# Nanobody substitutions against a DUF2695 domain-containing protein

The target is a DUF2695 domain-containing protein from Pseudomonadota.

Target sequence: MKTALGSRVAFMKTEDRNRKNAWKAQQRQEAQSAFPLSNVLLESLFQSVETRVENEGCDHTYRFTSGWLSDHQLASTPVLDWLAEHGGFCDCEVVANARDHWEQNK

Starting nanobody, numbered sequentially along the chain: QVQLQESGGGLVQPGGSLRLSCSASGSTFNIKGYGWYRQALGKQRELVANISSKGNANYIDSVKGRFTISRDNAKNMVYLQMNSLKPEDTAVYFCNAAVRSESNPFVFDMYWGQGTQVTVSS

Structure prediction before any mutation:
Amino acid sequence: MKTALGSRVAFMKTEDRNRKNAWKAQQRQEAQSAFPLSNVLLESLFQSVETRVENEGCDHTYRFTSGWLSDHQLASTPVLDWLAEHGGFCDCEVVANARDHWEQNK
Amino acid sequence: QVQLQESGGGLVQPGGSLRLSCSASGSTFNIKGYGWYRQALGKQRELVANISSKGNANYIDSVKGRFTISRDNAKNMVYLQMNSLKPEDTAVYFCNAAVRSESNPFVFDMYWGQGTQVTVSS
Repeated sequence: MKTALGSRVAFMKTEDRNRKNAWKAQQRQEAQSAFPLSNVLLESLFQSVETRVENEGCDHTYRFTSGWLSDHQLASTPVLDWLAEHGGFCDCEVVANARDHWEQNK
Repeated sequence: QVQLQESGGGLVQPGGSLRLSCSASGSTFNIKGYGWYRQALGKQRELVANISSKGNANYIDSVKGRFTISRDNAKNMVYLQMNSLKPEDTAVYFCNAAVRSESNPFVFDMYWGQGTQVTVSS
């Protein structure tokens, strides 16, 4: 009886863990489907902006982000909208907030 | 043009709480995000938290779990609930609004309030 009850409790904990893991996987997939660029390009963007912010500071514009987009001849509106949705309204916020969102879901 | 006015700062003991409020007025239609920055004496202004038009909130690591940003779009208000305050949270706190620039779609025009002092001291 205790063994059967203990097995049922372990089964219920496993079902709860599986539901939680499925939900997290779905959230990650939804986030990934919204990425405006490949992971290779996003990594390049964030690394370039981080380096420029560290060396030159942030003037609370997108000057480095916009420069990177121009250098890669990429359409800015989809990337800018995505950055702003994830808390990147300027170069330092791109590094502090949007990069964190990407890192957690890539 | 957007005008921002902060309120709710003050003196509080360590472990205490404060709620900052920020009222936005003027051409508020194109505000895409609000933020709270802080500037301690002798330091650069740093981001604390921001929140997008869809309600996605972001925080720097040092305030995660203690501070909560929220917005009320109908009232053009943004709030910062600050719990478990520490002496290192002492700073002038500035409300910020990000408005997409009409003249350059690659930038946001950043509007700032005058700031409100928060002092955490025993």

All structures and binding outcomes here are predictions, with no measurements behind them.

## 1. N50H and A98L

The binder's Asn50, in CDR2, hydrogen-bonds to the target's Gly87 backbone, Glu93 and Asn97, while Ala98, in CDR3, packs against target Phe89. For this pair, predicted binding worsens sharply. No reliable pose emerges, and either larger side chain could be responsible. The starting design remains the current lead.

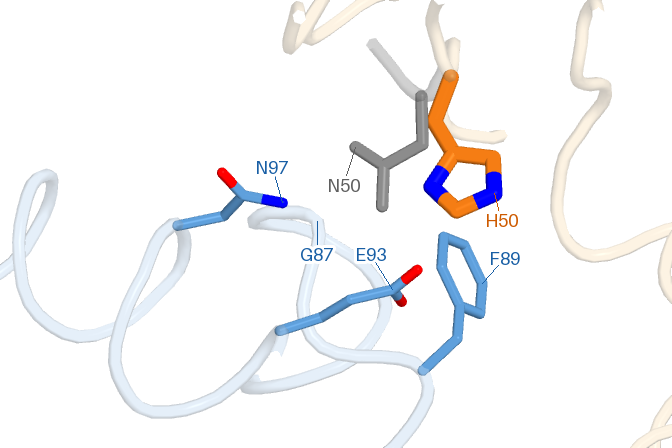
N50H near target Gly87, Phe89, Glu93 and Asn97, with the old side chain gray, the new one orange and target residues blue. Dashes in these pictures mark polar contacts in a single prediction; the text goes by what most predictions agree on, which may be fewer bonds.

## 2. F108W

In CDR3, Phe108 rests against the target's Tyr62, Ala84 and Phe89. Tryptophan appears highly detrimental to predicted binding and is rejected. The mutant has no convincing placement, suggesting that the double ring is too bulky here.

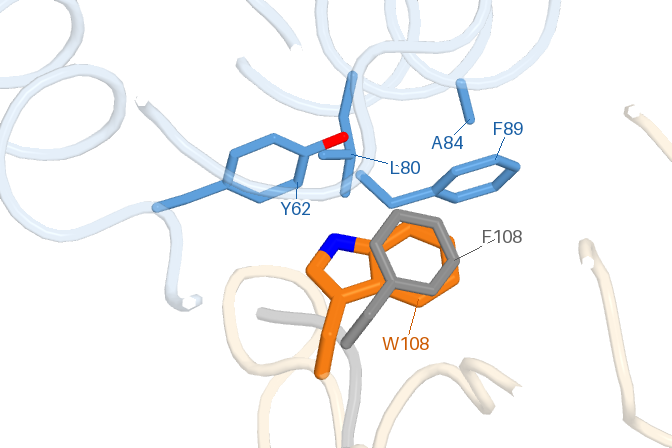
F108W laid onto the earlier pose, beside target Tyr62, Leu80, Ala84 and Phe89.

## 3. F106V

Phe106, in CDR3, only grazes target Tyr62 and Leu80. Predicted binding with valine holds, and the current lead stays. Val106 packs against target Thr77 and Leu80, so the aromatic ring seems dispensable.

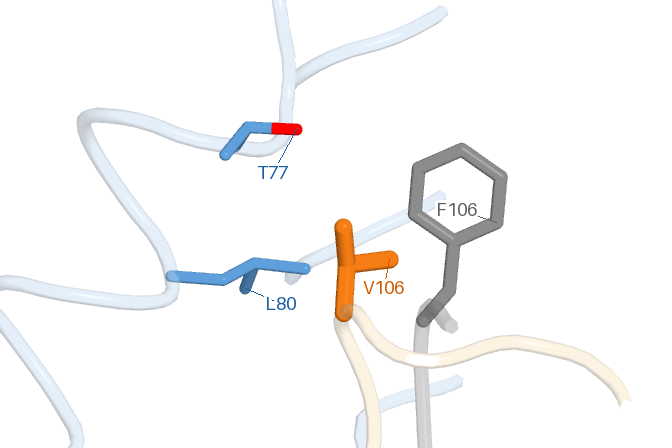
F106V near target Thr77 and Leu80, with the old binder laid onto the new pose.

## 4. Y59H and R100V

Tyr59 in CDR2 brushes target Asn97, and Arg100 in CDR3 forms a salt bridge with target Asp81. Their replacement leaves modelled binding about the same and is not adopted. Neither new residue keeps a steady contact, so the salt bridge appears nonessential in this setting.

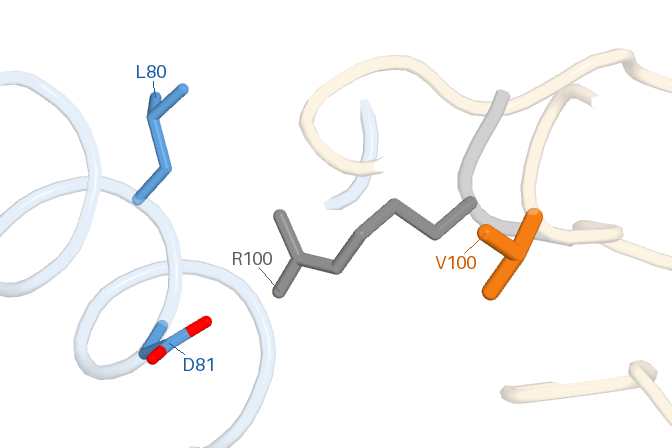
R100V beside target Leu80 and Asp81.

## 5. G33V and P105W

Gly33 in CDR1 lightly touches target Phe89, while Pro105 in CDR3 has no stable contact. These substitutions appear very harmful to predicted binding and are dropped. No dependable pose is found. Both glycine and proline shape loops, so either loss might distort the binding surface.

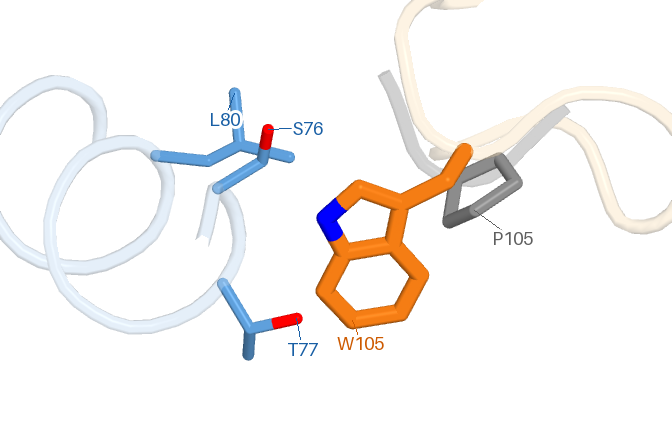
P105W laid onto the earlier pose, near target Ser76, Thr77 and Leu80.

## 6. N50Y and N58V

In CDR2, Asn50 bonds to target Gly87, Glu93 and Asn97, and Asn58 lies against Asn97. Computed binding with this pair worsens, so the current lead stands.

Tyr50 bonds to the target's Ala84 backbone and packs on Gly87 and Phe89, while Val58 meets His86 and Asn97. The pose shifts, and framework Tyr37 and Leu47 lose their packing on target His60 and Glu93. The larger ring may displace the binder.

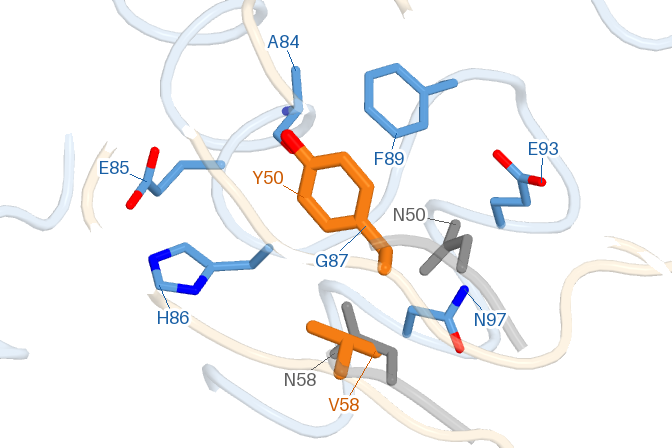
N50Y and N58V among target Ala84, Glu85, His86, Gly87, Phe89, Glu93 and Asn97.

## 7. F108L

The binder's Phe108 contacts target Tyr62, Ala84 and Phe89. With leucine, the predicted consequence is a large improvement, and this mutant becomes the current lead.

Leu108 keeps the Tyr62 and Phe89 contacts, and binder Asn50 now also packs on Phe89. Given the tryptophan result, a smaller hydrophobic side chain probably lets the surfaces settle together more comfortably.

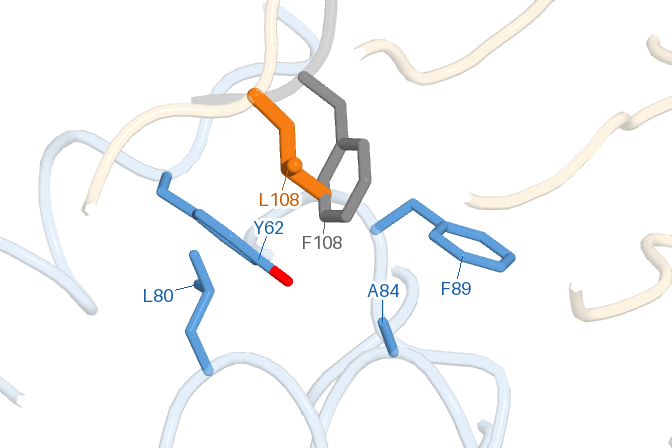
F108L beside target Tyr62, Leu80, Ala84 and Phe89.

## 8. K32R and M110H

Lys32 in CDR1 skims target Asp81 and Phe89, while Met110 in CDR3 packs on Phe89. The pair appears detrimental to modelled binding and is discarded.

Arg32 gains a salt bridge to Asp81, and His110 bonds to the target's His60 and Phe89 backbones. These bonds may not repay the cost of stripping water from polar groups.

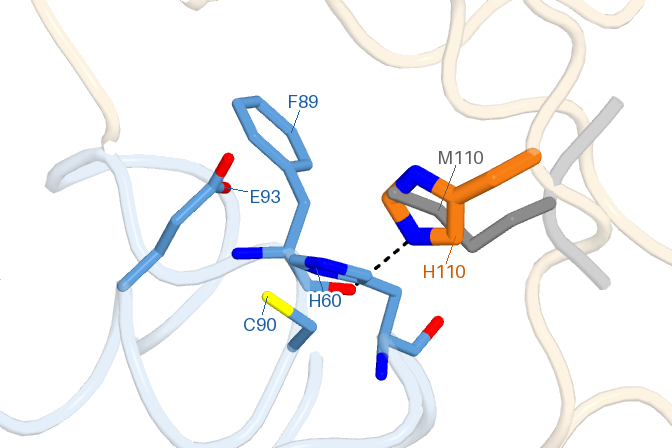
M110H near target His60, Phe89, Cys90 and Glu93.

## 9. N104D and F106N

In CDR3, Asn104 has no lasting contact, and Phe106 in the current lead lies against target Ala75, Ser76 and Thr77. Predicted binding with these substitutions improves, and both are carried forward.

Asn106 hydrogen-bonds to Thr77 and packs on target Leu80, while Asp104 stays out of contact. A small polar residue may suit this helical surface, though neither substitution is tested alone.

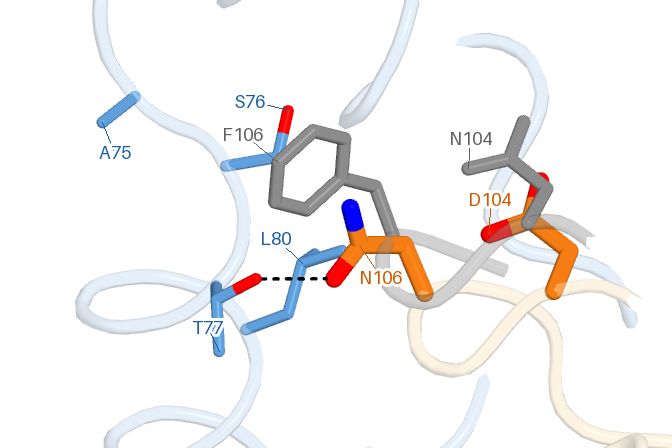
F106N and N104D near target Ala75, Ser76, Thr77 and Leu80.

## 10. A98L and M110L

The binder's Ala98 touches target Phe89, and Met110 touches His60, Phe89 and Cys90. Here the computed effect is better binding, giving a new current lead.

Both leucines pack on Phe89, plausibly enclosing its ring more snugly, and Leu110 retains His60. Binder Ser52 and Asn56 gain hydrogen bonds to target Glu85, while Lys54 loses its salt bridge there and Asn50 its bond to Asn97. Since Leu98 is accommodated here, N50H becomes the likelier cause of the first mutant's setback.

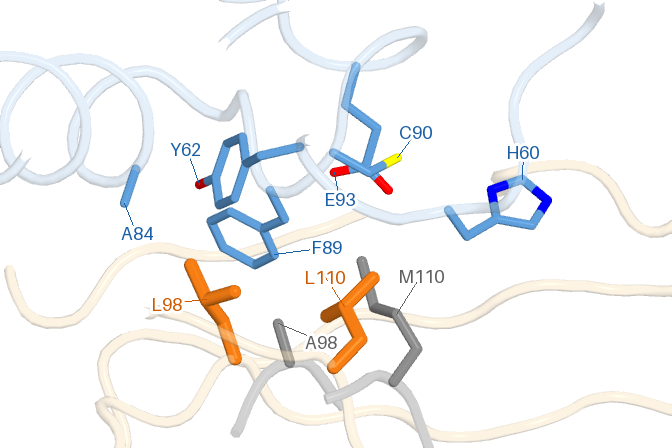
M110L and A98L among target His60, Tyr62, Ala84, Phe89, Cys90 and Glu93.

## 11. R100I and L108P

The binder's Arg100 pairs with target Asp81, and Leu108 now rests on Tyr62 and Leu80. This combination appears strongly detrimental to predicted binding and is not kept.

Ile100 reaches Leu80, but Pro108 retains only Tyr62. Binder Asn106 and Leu110 lose their contacts with target Thr77 and Phe89, respectively. Because Arg100 was replaceable earlier, proline distorting CDR3 is the likelier explanation.

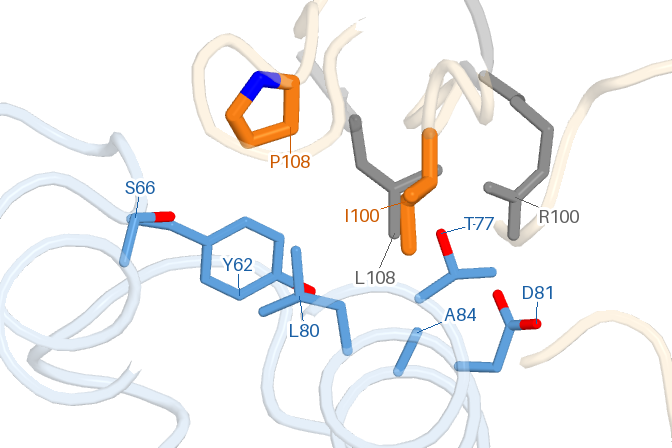
R100I and L108P near target Tyr62, Ser66, Thr77, Leu80, Asp81 and Ala84.

## 12. Y34R and G35I

Tyr34 and Gly35, in CDR1, both sit at the fringe of target Phe89. Modelled binding with this pair worsens greatly, leaving the current lead in place. No credible pose results. Isoleucine may overfill the space at glycine, or arginine may disturb the loop's packing.

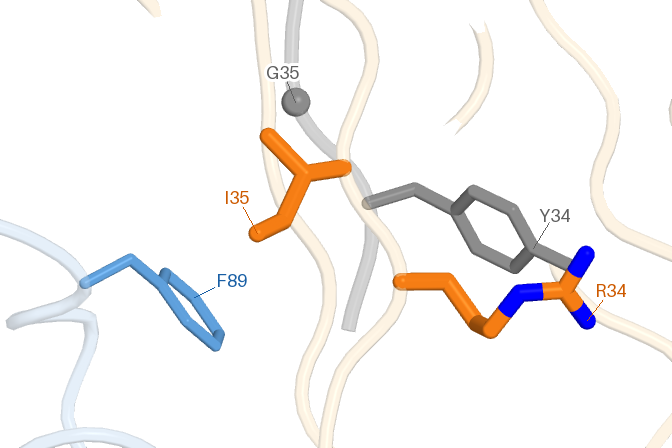
G35I and Y34R beside target Phe89.

## 13. L98R and L110V

Both binder leucines pack on target Phe89, and Leu110 also meets His60. The prediction for replacing them is weaker binding, so they stay.

Arg98 forms a salt bridge with target Glu93 and bonds to the His60 and Phe89 backbones, but Val110 scarcely reaches His60. Burying a charge while shortening its hydrophobic neighbour probably costs more than the new bonds return.

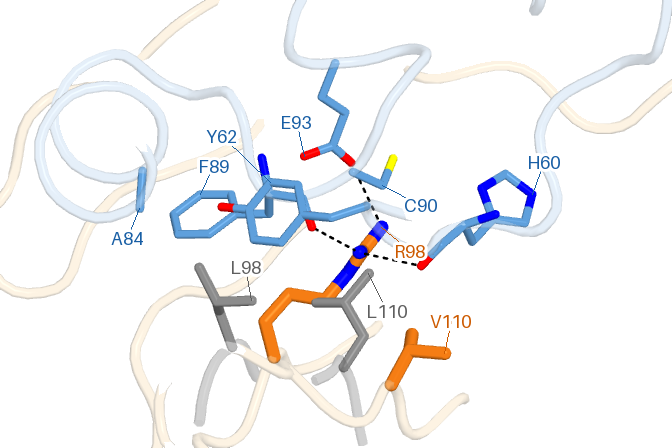
L98R and L110V among target His60, Tyr62, Ala84, Phe89, Cys90 and Glu93.

## 14. S53K

Ser53, in CDR2, makes only glancing contact with target Glu85. Lysine appears inconsequential for predicted binding and is not retained. It also just grazes Glu85, so a nearby opposite charge seems insufficient without a direct pairing.

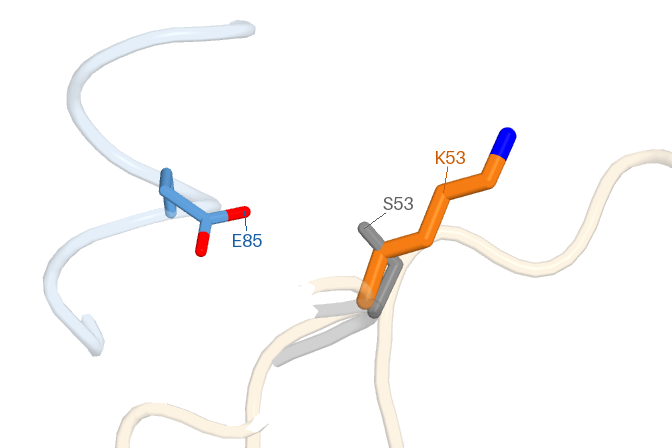
S53K beside target Glu85.

## 15. N50D and S53G

The binder's Asn50 bonds to target Gly87 and Glu93 and packs on Phe89, while Ser53 borders Glu85. Computed binding with this pair worsens severely, and it is rejected.

The mutant finds no trustworthy pose. Aspartate lacks the amide's hydrogen-bond donor and would put negative charge beside Glu93, although glycine could also loosen CDR2.

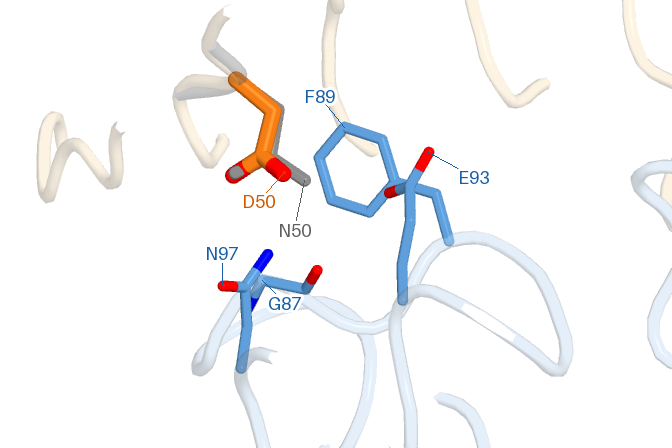
N50D laid onto the earlier pose, near target Gly87, Phe89, Glu93 and Asn97.

## 16. K54P

Lys54, in CDR2, leans against target Glu85. Under this substitution predicted binding holds, and the current lead is unchanged. Pro54 keeps that packing, while binder Ser52 trades its bond to the Glu85 side chain for one to the backbone. The positive charge seems unnecessary.

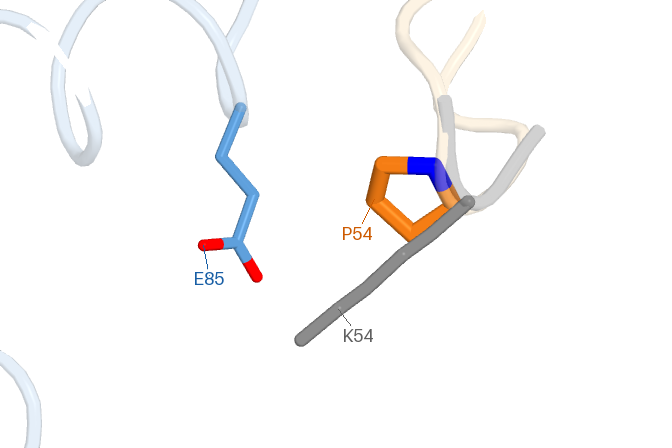
K54P beside target Glu85.

## 17. N58H and R100M

The binder's Asn58 packs on target Asn97, and Arg100 bridges to Asp81. The pair appears highly detrimental to modelled binding and is set aside.

His58 adds contacts with target His86 and Gly87, while Met100 has no steady partner. Binder Leu110 loses target His60 and Phe89, and Tyr37 loses its packing on Glu93. Histidine may tilt the binder away from that patch, but the substitutions' effects cannot be separated.

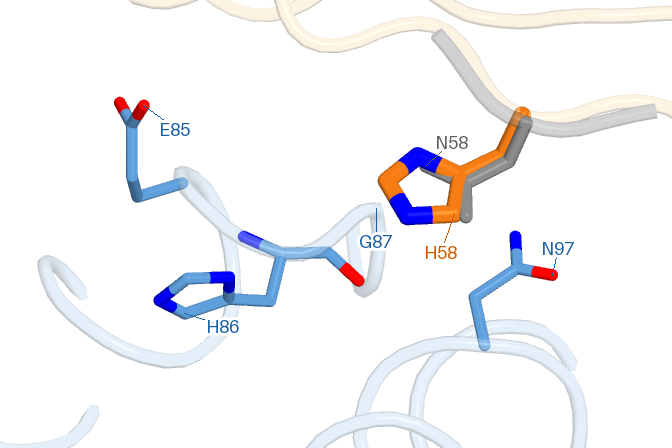
N58H near target Glu85, His86, Gly87 and Asn97.

## What the predictions favor

The best design is mutant 10, which carries A98L, N104D, F106N, L108 from F108L, and M110L, and is predicted to bind far better than the starting nanobody.

Final sequence: QVQLQESGGGLVQPGGSLRLSCSASGSTFNIKGYGWYRQALGKQRELVANISSKGNANYIDSVKGRFTISRDNAKNMVYLQMNSLKPEDTAVYFCNALVRSESDPNVLDLYWGQGTQVTVSS

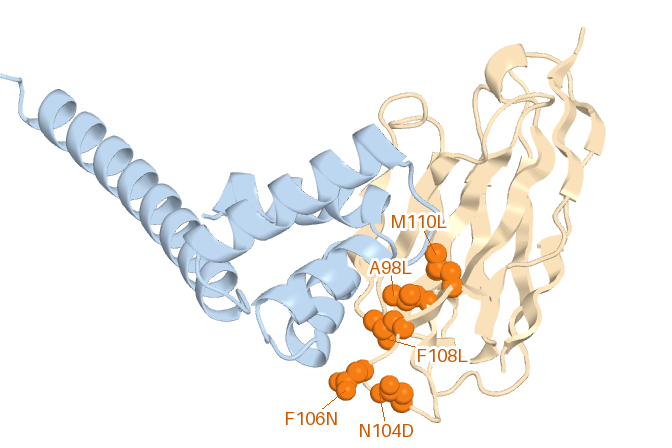
The final complex, with the target pale blue, the binder pale orange and side chains that differ from the start shown as orange spheres.

The predictions favor leucines at binder positions 98, 108 and 110, covering the target's Phe89, Tyr62, Leu80 and His60. The clearest single gain comes from leucine at 108, where tryptophan fares badly. Framework Tyr37, Leu47 and Trp112 complete the contacts around target His60 and Glu93.

Around this core, the models favor small, neutral hydrogen-bonding residues: Asn50 for target Gly87 and Glu93, Ser52 and Asn56 for Glu85, and Asn106, introduced with Asp104, for Thr77. Binder positions 53 and 54 tolerate the changes tried singly, and Arg100's salt bridge to target Asp81 is dispensable in at least one setting.

The evidence on what to avoid comes mostly from paired substitutions. It argues against replacing the binder's Asn50 or Asn58, enlarging Gly33 or Gly35, placing proline at 108, or putting polar side chains at 98 and 110. Extra hydrogen bonds and salt bridges do not by themselves improve predicted binding to this target.